Designing a nanobody against ribosomal protein uL29

The starting design was a nanobody of 120 residues, and the prediction could not place it reliably anywhere on its target, the large ribosomal subunit protein uL29 from Pseudomonadota. All structures and effects on binding described here were computed, and none was measured.

Target sequence: MKASELRGKDAAGLNQELSELLKAQFSLRMQKATQQLQNTSQLKKVRKDIARVQTVLTQKANAK

Starting nanobody sequence: QVQLQESGGGLVQPGGSLRLSCAASGSISSAHSMGWYRQTPGNQRELVATIIGRTTTDYADSLKGRFTISRENAENTVYLQMNSLKPEDTAIYYCKYEDFGGPGPTEEYWGQGTQVTVSS

Predicted complex (target, then binder):
Amino acid sequence: MKASELRGKDAAGLNQELSELLKAQFSLRMQKATQQLQNTSQLKKVRKDIARVQTVLTQKANAK
Amino acid sequence: QVQLQESGGGLVQPGGSLRLSCAASGSISSAHSMGWYRQTPGNQRELVATIIGRTTTDYADSLKGRFTISRENAENTVYLQMNSLKPEDTAIYYCKYEDFGGPGPTEEYWGQGTQVTVSS
Repeated sequence: MKASELRGKDAAGLNQELSELLKAQFSLRMQKATQQLQNTSQLKKVRKDIARVQTVLTQKANAK
Repeated sequence: QVQLQESGGGLVQPGGSLRLSCAASGSISSAHSMGWYRQTPGNQRELVATIIGRTTTDYADSLKGRFTISRENAENTVYLQMNSLKPEDTAIYYCKYEDFGGPGPTEEYWGQGTQVTVSS
């Protein structure tokens, strides 16, 4: 998802999405470490979207 | 256990559009992927699109721009919007659910499939 689309969400919705993505990242990292991860591109995509959500949350906090 | 039910397939003319739905029921993990795969006779299932959460999407390179996967906030339902359909898109489309939140290997579940036929 692009950063512009994320800026349309409120901070509560973004924090919920961040929580879901962090849980997914942790699970995917554990599966990679135990050689049980079948689709490694999922980890890369989740990492990128975590960074985008964090950036948007910081921008919203600064614009107050 | 997770059960998946696909719907929305059918016959459509080239250049047309269809929207597929996949409803998941049962014990849904917060750490999971849902996605769409397709299969023609004599071939392996191929990736169409996947989604993690509501924002993390991935597509087969050849299908970018024509197909869009999405998910509604409070529902265990994912959608595949298929635009500018071509005869080569004719296939059985399967929904897949991957649970990677557990301690063991990724668990995967498949729907029964829905037929999409693109023909004049």

Residues are numbered sequentially along each chain, without an antibody numbering scheme. Every substitution was made in the nanobody, on the best design so far.

The first step combined p.Ile52Leu in CDR2 with p.Pro103Tyr in CDR3, and predicted affinity was lower. One substitution moved a methyl branch, and the other replaced rigid proline with an aromatic residue. Neither design had a dependable placement, so contacts could not explain the difference.

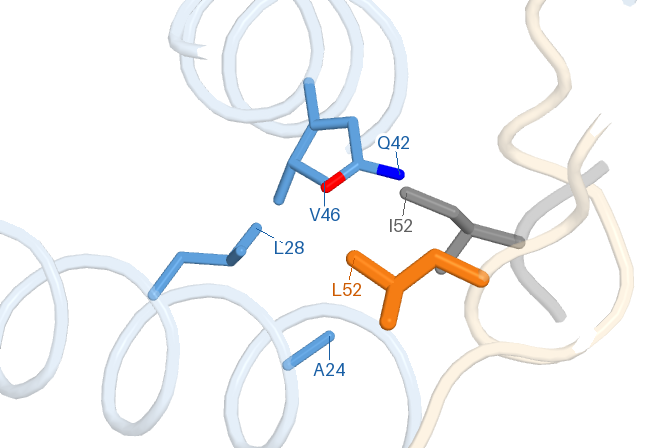
The p.Ile52Leu substitution is shown with target Ala24, Leu28, Gln42 and Val46, with the old side chain gray, the new one orange and the target's residues blue. In every panel, a dashed line is a polar contact in that particular model; the text follows the consensus of the predictions, so the two can differ.

Next, p.Phe100Thr and p.Gly104Ser put small hydroxyl-bearing side chains into CDR3. This design came out behind in the prediction, and its position on the target remained uncertain.

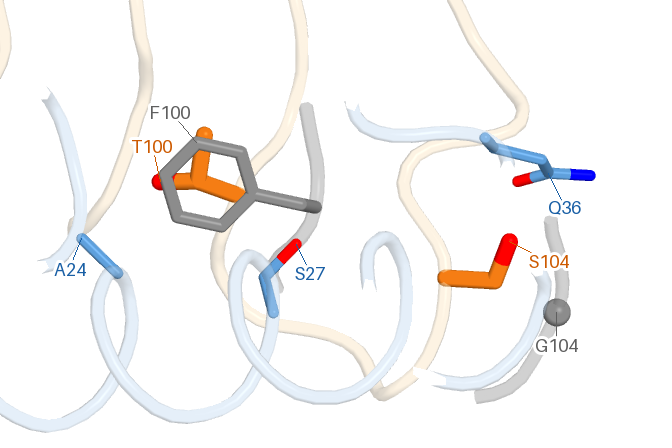
The p.Phe100Thr and p.Gly104Ser substitutions are shown with target Ala24, Ser27 and Gln36, the old binder laid onto the new pose.

At the same positions, p.Phe100Ile and p.Gly104Tyr reduced predicted binding. Again there was no trustworthy interface to interpret, and the starting design remained the best so far.

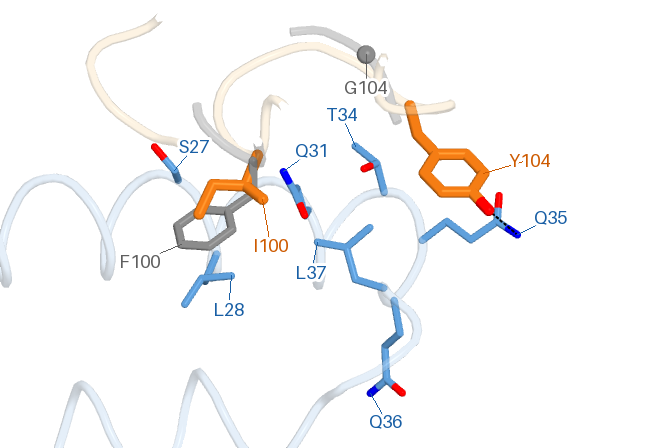
The p.Phe100Ile and p.Gly104Tyr substitutions are shown with target Ser27, Leu28, Gln31 and Gln36.

Step four paired p.Thr55Ile in CDR2 with p.Thr106Ala in CDR3, and predicted affinity increased greatly. The nanobody now took up a definite position. Its Ile55 nestled against the target's Met1, Leu6 and Leu21, alongside Glu17 and Asp49, while its Ala106 only grazed target Gln31. Isoleucine is branched like threonine but has no hydroxyl, which suits a patch of methionine and leucine. Ile55 was therefore the likelier contributor, although the substitutions were not tested separately. Both were carried forward.

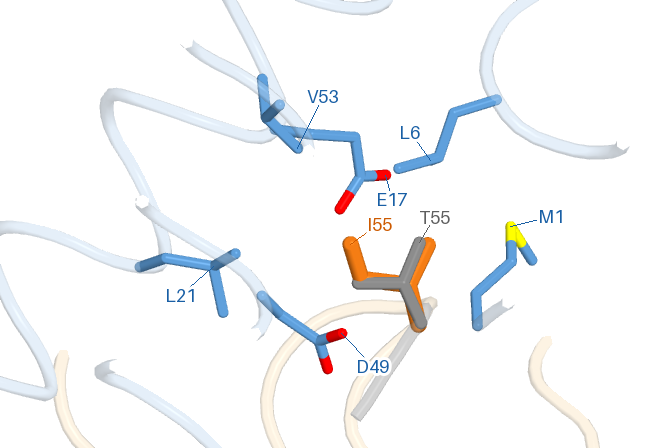
The p.Thr55Ile substitution is shown with target Met1, Leu6, Glu17, Leu21, Asp49 and Val53.

With p.Ser30Gln in CDR1 and p.Gly53Ser in CDR2, predicted binding was improved. Ser30 had scarcely reached target Lys23, whereas the longer Gln30 lay against it and formed a hydrogen bond. Gly53 had only brushed target Glu20, whereas Ser53 rested on Glu20 and Leu21 and hydrogen-bonded to Glu17. Elsewhere, the nanobody's Arg54 lost its salt bridges to target Glu17 and Glu20 and came near the like-charged Lys9, and its Ile52 left target Val46. The new polar contacts apparently outweighed these costs, and this became the best design so far.

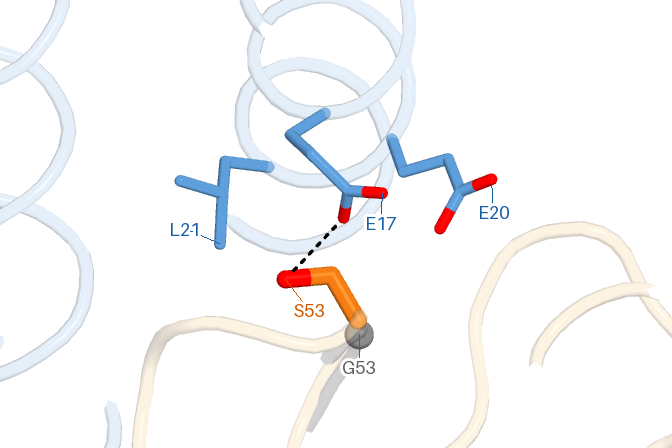
The p.Gly53Ser substitution is shown with target Glu17, Glu20 and Leu21.

In step six, p.Gly102Phe and p.Gly104Leu in CDR3 were predicted to destabilize the complex. Phe102 met target Met30, where glycine had only skimmed Gln31. Leu104 leaned on target Gln31 and Gln36, but the backbone hydrogen bond from Gly104 to Gln31 disappeared, as did the contact between nanobody Pro105 and target Gln36. Glycine permits backbone shapes that other residues resist, so the added bulk may have distorted the loop. The pair was dropped.

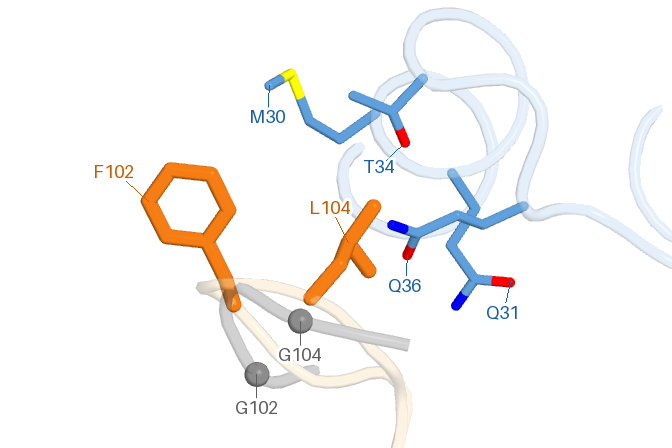
The p.Gly102Phe and p.Gly104Leu substitutions are shown with target Met30, Gln31, Thr34 and Gln36.

Predicted affinity also decreased with p.Ala31Tyr in CDR1 and p.Pro105Tyr in CDR3. Ala31 had lightly touched target Lys23, Ala24 and Ser27, while Tyr31 spread over Ser19, Glu20 and Lys23. Tyr105 exchanged proline's contact with target Gln36 for one with Met30 and a backbone hydrogen bond to Ser27. Meanwhile, nanobody Gln30 switched from target Lys23 to Gln16, and Phe100 came away from target Leu28. The rings seem to have gained their contacts by displacing others, and neither was kept.

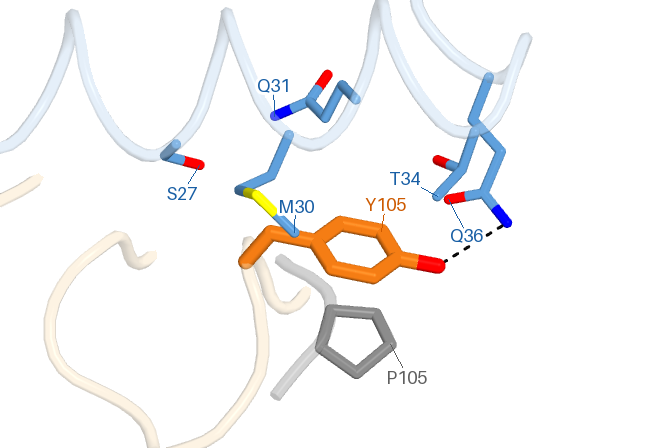
The p.Pro105Tyr substitution is shown with target Ser27, Met30, Gln31 and Gln36, the old binder laid onto the new pose.

Step eight combined p.Ile52Leu with p.Phe100Ile and came out far behind in the prediction. Residue 52 shifted from target Gln42 to Ala24 and Val46. Phe100 had covered target Ala24, Ser27, Leu28 and Gln31, but Ile100 retained only Leu28 and Gln31. Nanobody Ile55 also lost target Leu21, and Gln30 lost target Lys23, although Arg54 recovered its salt bridge to Glu17. Both substitutions preserved hydrophobic character, so the change in shape was the probable difficulty. They were discarded.

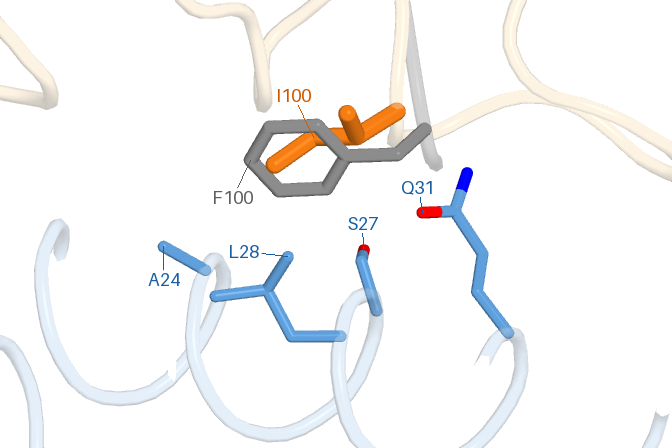
The p.Phe100Ile substitution is shown with target Ala24, Ser27, Leu28 and Gln31.

The CDR2 pair p.Arg54Lys and p.Thr56Phe was predicted to destabilize the complex severely. Arg54 had lain against target Glu17 with a backbone hydrogen bond, and Thr56 had sat against target Lys45 and Val46 while hydrogen-bonding to Asp49. After the substitutions, the nanobody could no longer be placed reliably. Lysine kept the positive charge, but phenylalanine removed a hydroxyl and added considerable bulk, making position 56 the stronger suspect. The pair was not retained.

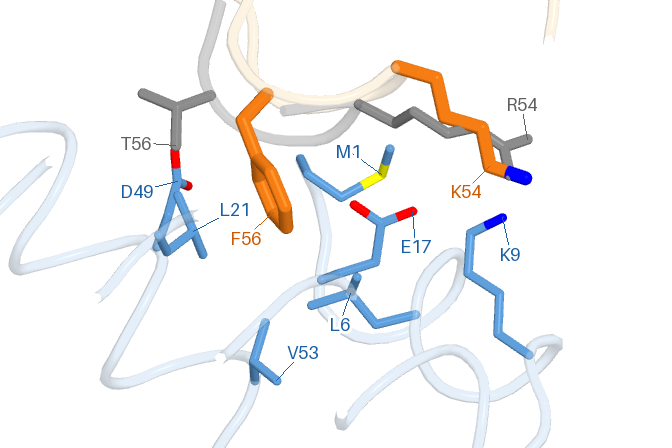
The p.Arg54Lys and p.Thr56Phe substitutions are shown with target Lys9, Glu17, Leu21 and Asp49.

For p.Ile55Trp with p.Phe100Leu, predicted affinity was much lower. Trp55 still met target Met1, Leu6 and Glu17 and reached Lys9, but lacked isoleucine's contacts with Leu21 and Asp49. Leu100 kept target Ala24 and Ser27 while giving up Leu28 and Gln31. Nanobody Ser53 also left target Leu21, and Arg54 lost its backbone bond to Glu17, despite new hydrogen bonds from Ser33 and Thr50 to target Gln42. The broad indole may have fitted the hydrophobic patch poorly and pushed CDR2 out of place. The best design so far was unchanged.

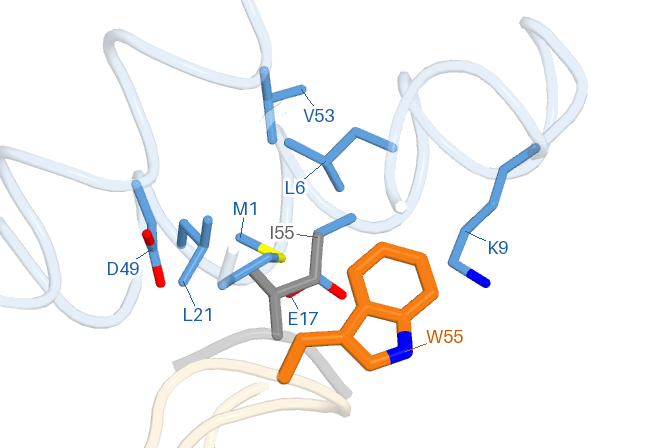
The p.Ile55Trp substitution is shown with target Met1, Leu6, Lys9, Glu17, Leu21 and Asp49.

In step eleven, p.Ile52Gln and p.Thr56Ala sharply reduced predicted binding. Ile52 had rested against target Gln42, and Thr56 had supplied the hydrogen bond to target Asp49. With a polar side chain at 52 and no hydroxyl at 56, the placement became uncertain, and the design was set aside. Both a larger and a smaller replacement for Thr56 had now accompanied this result, suggesting that its size and hydroxyl mattered, though neither was tested alone.

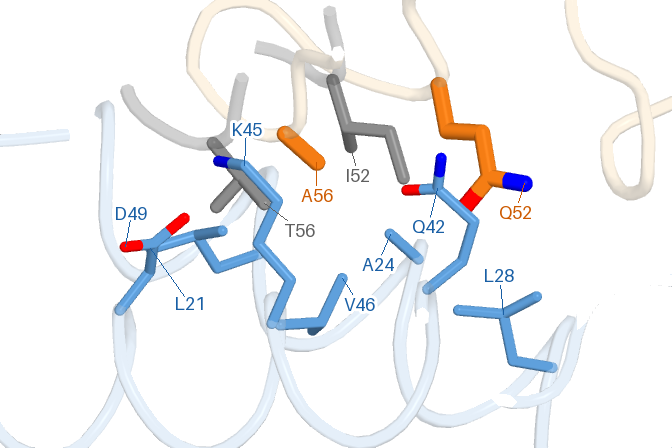
The p.Ile52Gln and p.Thr56Ala substitutions are shown with target Gln42, Lys45, Val46 and Asp49.

The CDR3 combination of p.Phe100Leu and p.Pro105Val came out behind in the prediction. Leu100 touched target Ala24 and Ser27 and made a backbone hydrogen bond to Ser27, but again left Leu28 and Gln31. Val105 preserved the contact with target Gln36, while neighboring Gly104 lost its backbone bond to Gln31. The loosened hold around Leu28 and Gln31 may explain the decline, and neither substitution was carried forward.

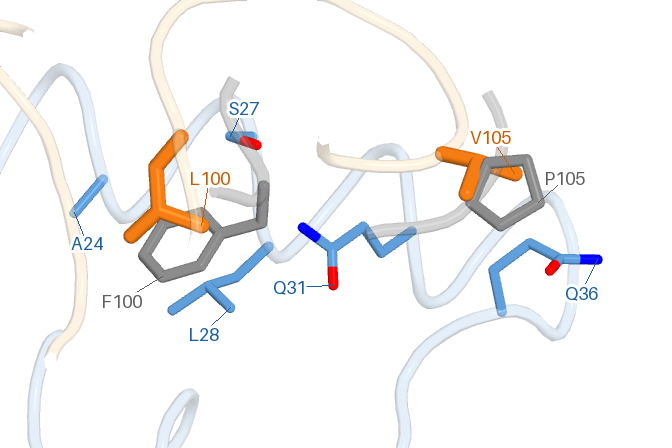
The p.Phe100Leu and p.Pro105Val substitutions are shown with target Ala24, Ser27, Leu28, Gln31 and Gln36.

Predicted affinity decreased steeply with p.Ile52Ser in CDR2 and p.Gly101Arg in CDR3. Ile52 had lain against target Gln42, and Gly101 had only just reached target Ser27. The new design had no reliable placement and was dropped. Lost hydrophobic bulk at 52, crowding at 101, or both could have been responsible.

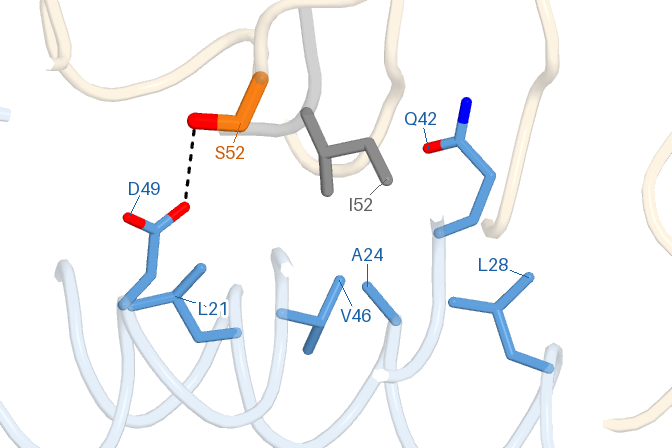
The p.Ile52Ser substitution is shown with target Leu21, Ala24, Leu28, Gln42 and Val46.

Step fourteen joined p.His32Arg in CDR1 to p.Phe100Leu, and the pair was predicted to stabilize the complex. His32 had made no consistent contact, but Arg32 stretched across target Ala24, Ser27 and Leu28 and hydrogen-bonded to Ser27 and Gln31. This was the surface that Phe100 had occupied, and Leu100 now sat against target Lys23, with a backbone bond to Ser27. Arginine's aliphatic stem can cover nonpolar surface while its tip donates hydrogen bonds, so it plausibly filled the vacancy left in the earlier Leu100 designs.

Elsewhere, nanobody Ile52 regained target Val46, Arg54 formed a salt bridge with target Glu17, and framework Arg71 formed one with target Glu20. Nanobody Gln30 lost its hold on Lys23, and Gly104 lost its bond to Gln31. Both substitutions were kept in the new best design so far.

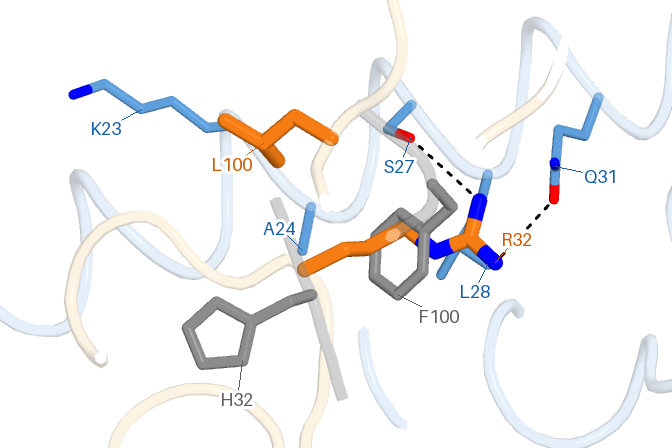
The p.His32Arg and p.Phe100Leu substitutions are shown with target Lys23, Ala24, Ser27, Leu28 and Gln31.

On that background, p.Ser33Gln in CDR1 and the reversion p.Leu100Phe gave lower predicted affinity. Gln33 hydrogen-bonded to target Gln42, which serine had hardly reached. Phe100 kept leucine's interactions and also lay against target Ala24 and Ser27. These apparent gains did not explain the outcome, and the pair was not adopted.

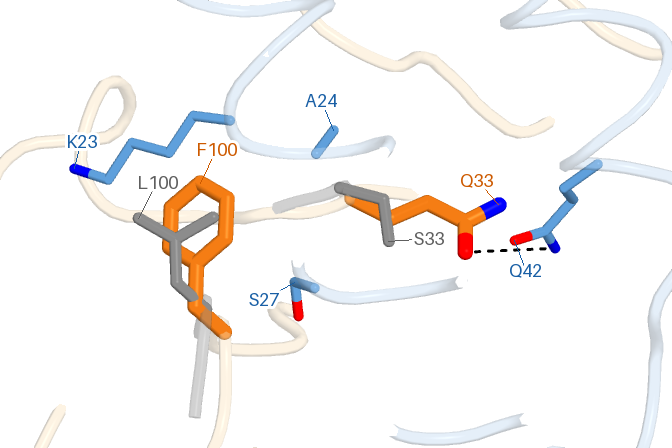
The p.Ser33Gln and p.Leu100Phe substitutions are shown with target Lys23, Ala24, Ser27 and Gln42.

With p.Thr50Ser and p.Ser53Lys in CDR2, predicted binding was reduced. Residue 50 only grazed target Gln42 in either form. Lys53 made a salt bridge to target Glu20 and touched Ala24, but gave up serine's hydrogen bond to Glu17 and its contact with Leu21. Nanobody Arg71 lost its own bridge to Glu20, and Arg54 lost its backbone bond to Glu17. The lysine seems to have competed for an acidic residue that already had a partner, and both substitutions were dropped.

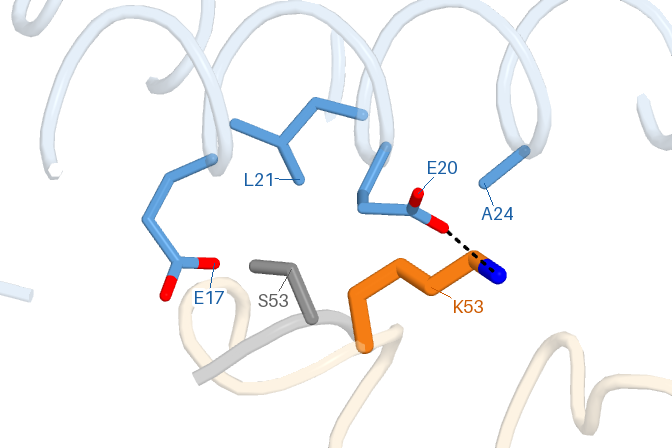
The p.Ser53Lys substitution is shown with target Glu17, Glu20, Leu21 and Ala24.

The best design overall was the one from step fourteen, carrying p.Ser30Gln, p.His32Arg, p.Gly53Ser, p.Thr55Ile, p.Phe100Leu and p.Thr106Ala. Its interface was modelled with confidence, and its predicted affinity was far higher than that of the starting design.

Final nanobody sequence: QVQLQESGGGLVQPGGSLRLSCAASGSISQARSMGWYRQTPGNQRELVATIISRITTDYADSLKGRFTISRENAENTVYLQMNSLKPEDTAIYYCKYEDLGGPGPAEEYWGQGTQVTVSS

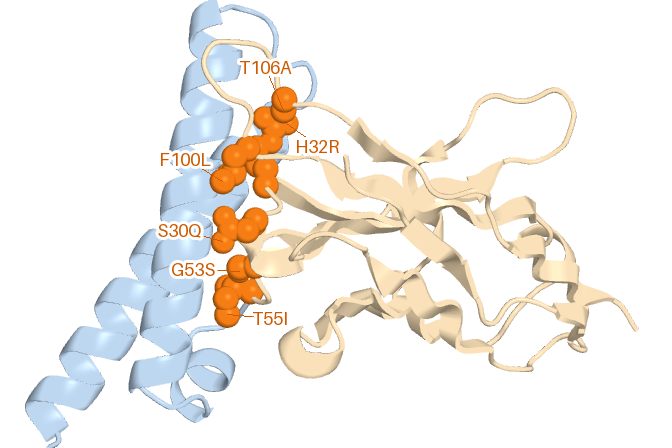
The whole final complex is shown with the target pale blue, the nanobody pale orange and the side chains that differ from the start as orange spheres.

Against this largely helical site, the predictions favored an interface centered on CDR2. They preferred a compact hydrophobic isoleucine at nanobody position 55 for target Met1, Leu6 and Leu21, and retention of Ile52 beside target Gln42 and Val46. Small hydroxyl-bearing residues suited the nearby acids, with nanobody Ser53 bonding to target Glu17 and Thr56 to target Asp49. Salt bridges linked nanobody Arg54, Arg71 and Asp58 to target Glu17, Glu20 and Lys45, respectively. Target Ala24, Ser27, Leu28 and Gln31 were best covered by a long hydrogen-bond donor, Arg32, accompanied by Leu100 beside target Lys23.

The predictions disfavored designs with tryptophan at 55, lysine at 53, replacements for Ile52 or Thr56, or added bulk at the CDR3 glycines. Because substitutions always came in pairs, these single-position preferences remain inferences. Overall, the predictions favored side chains that added contacts while leaving the target's hydrophobic patch, and the acidic residues around it, well covered.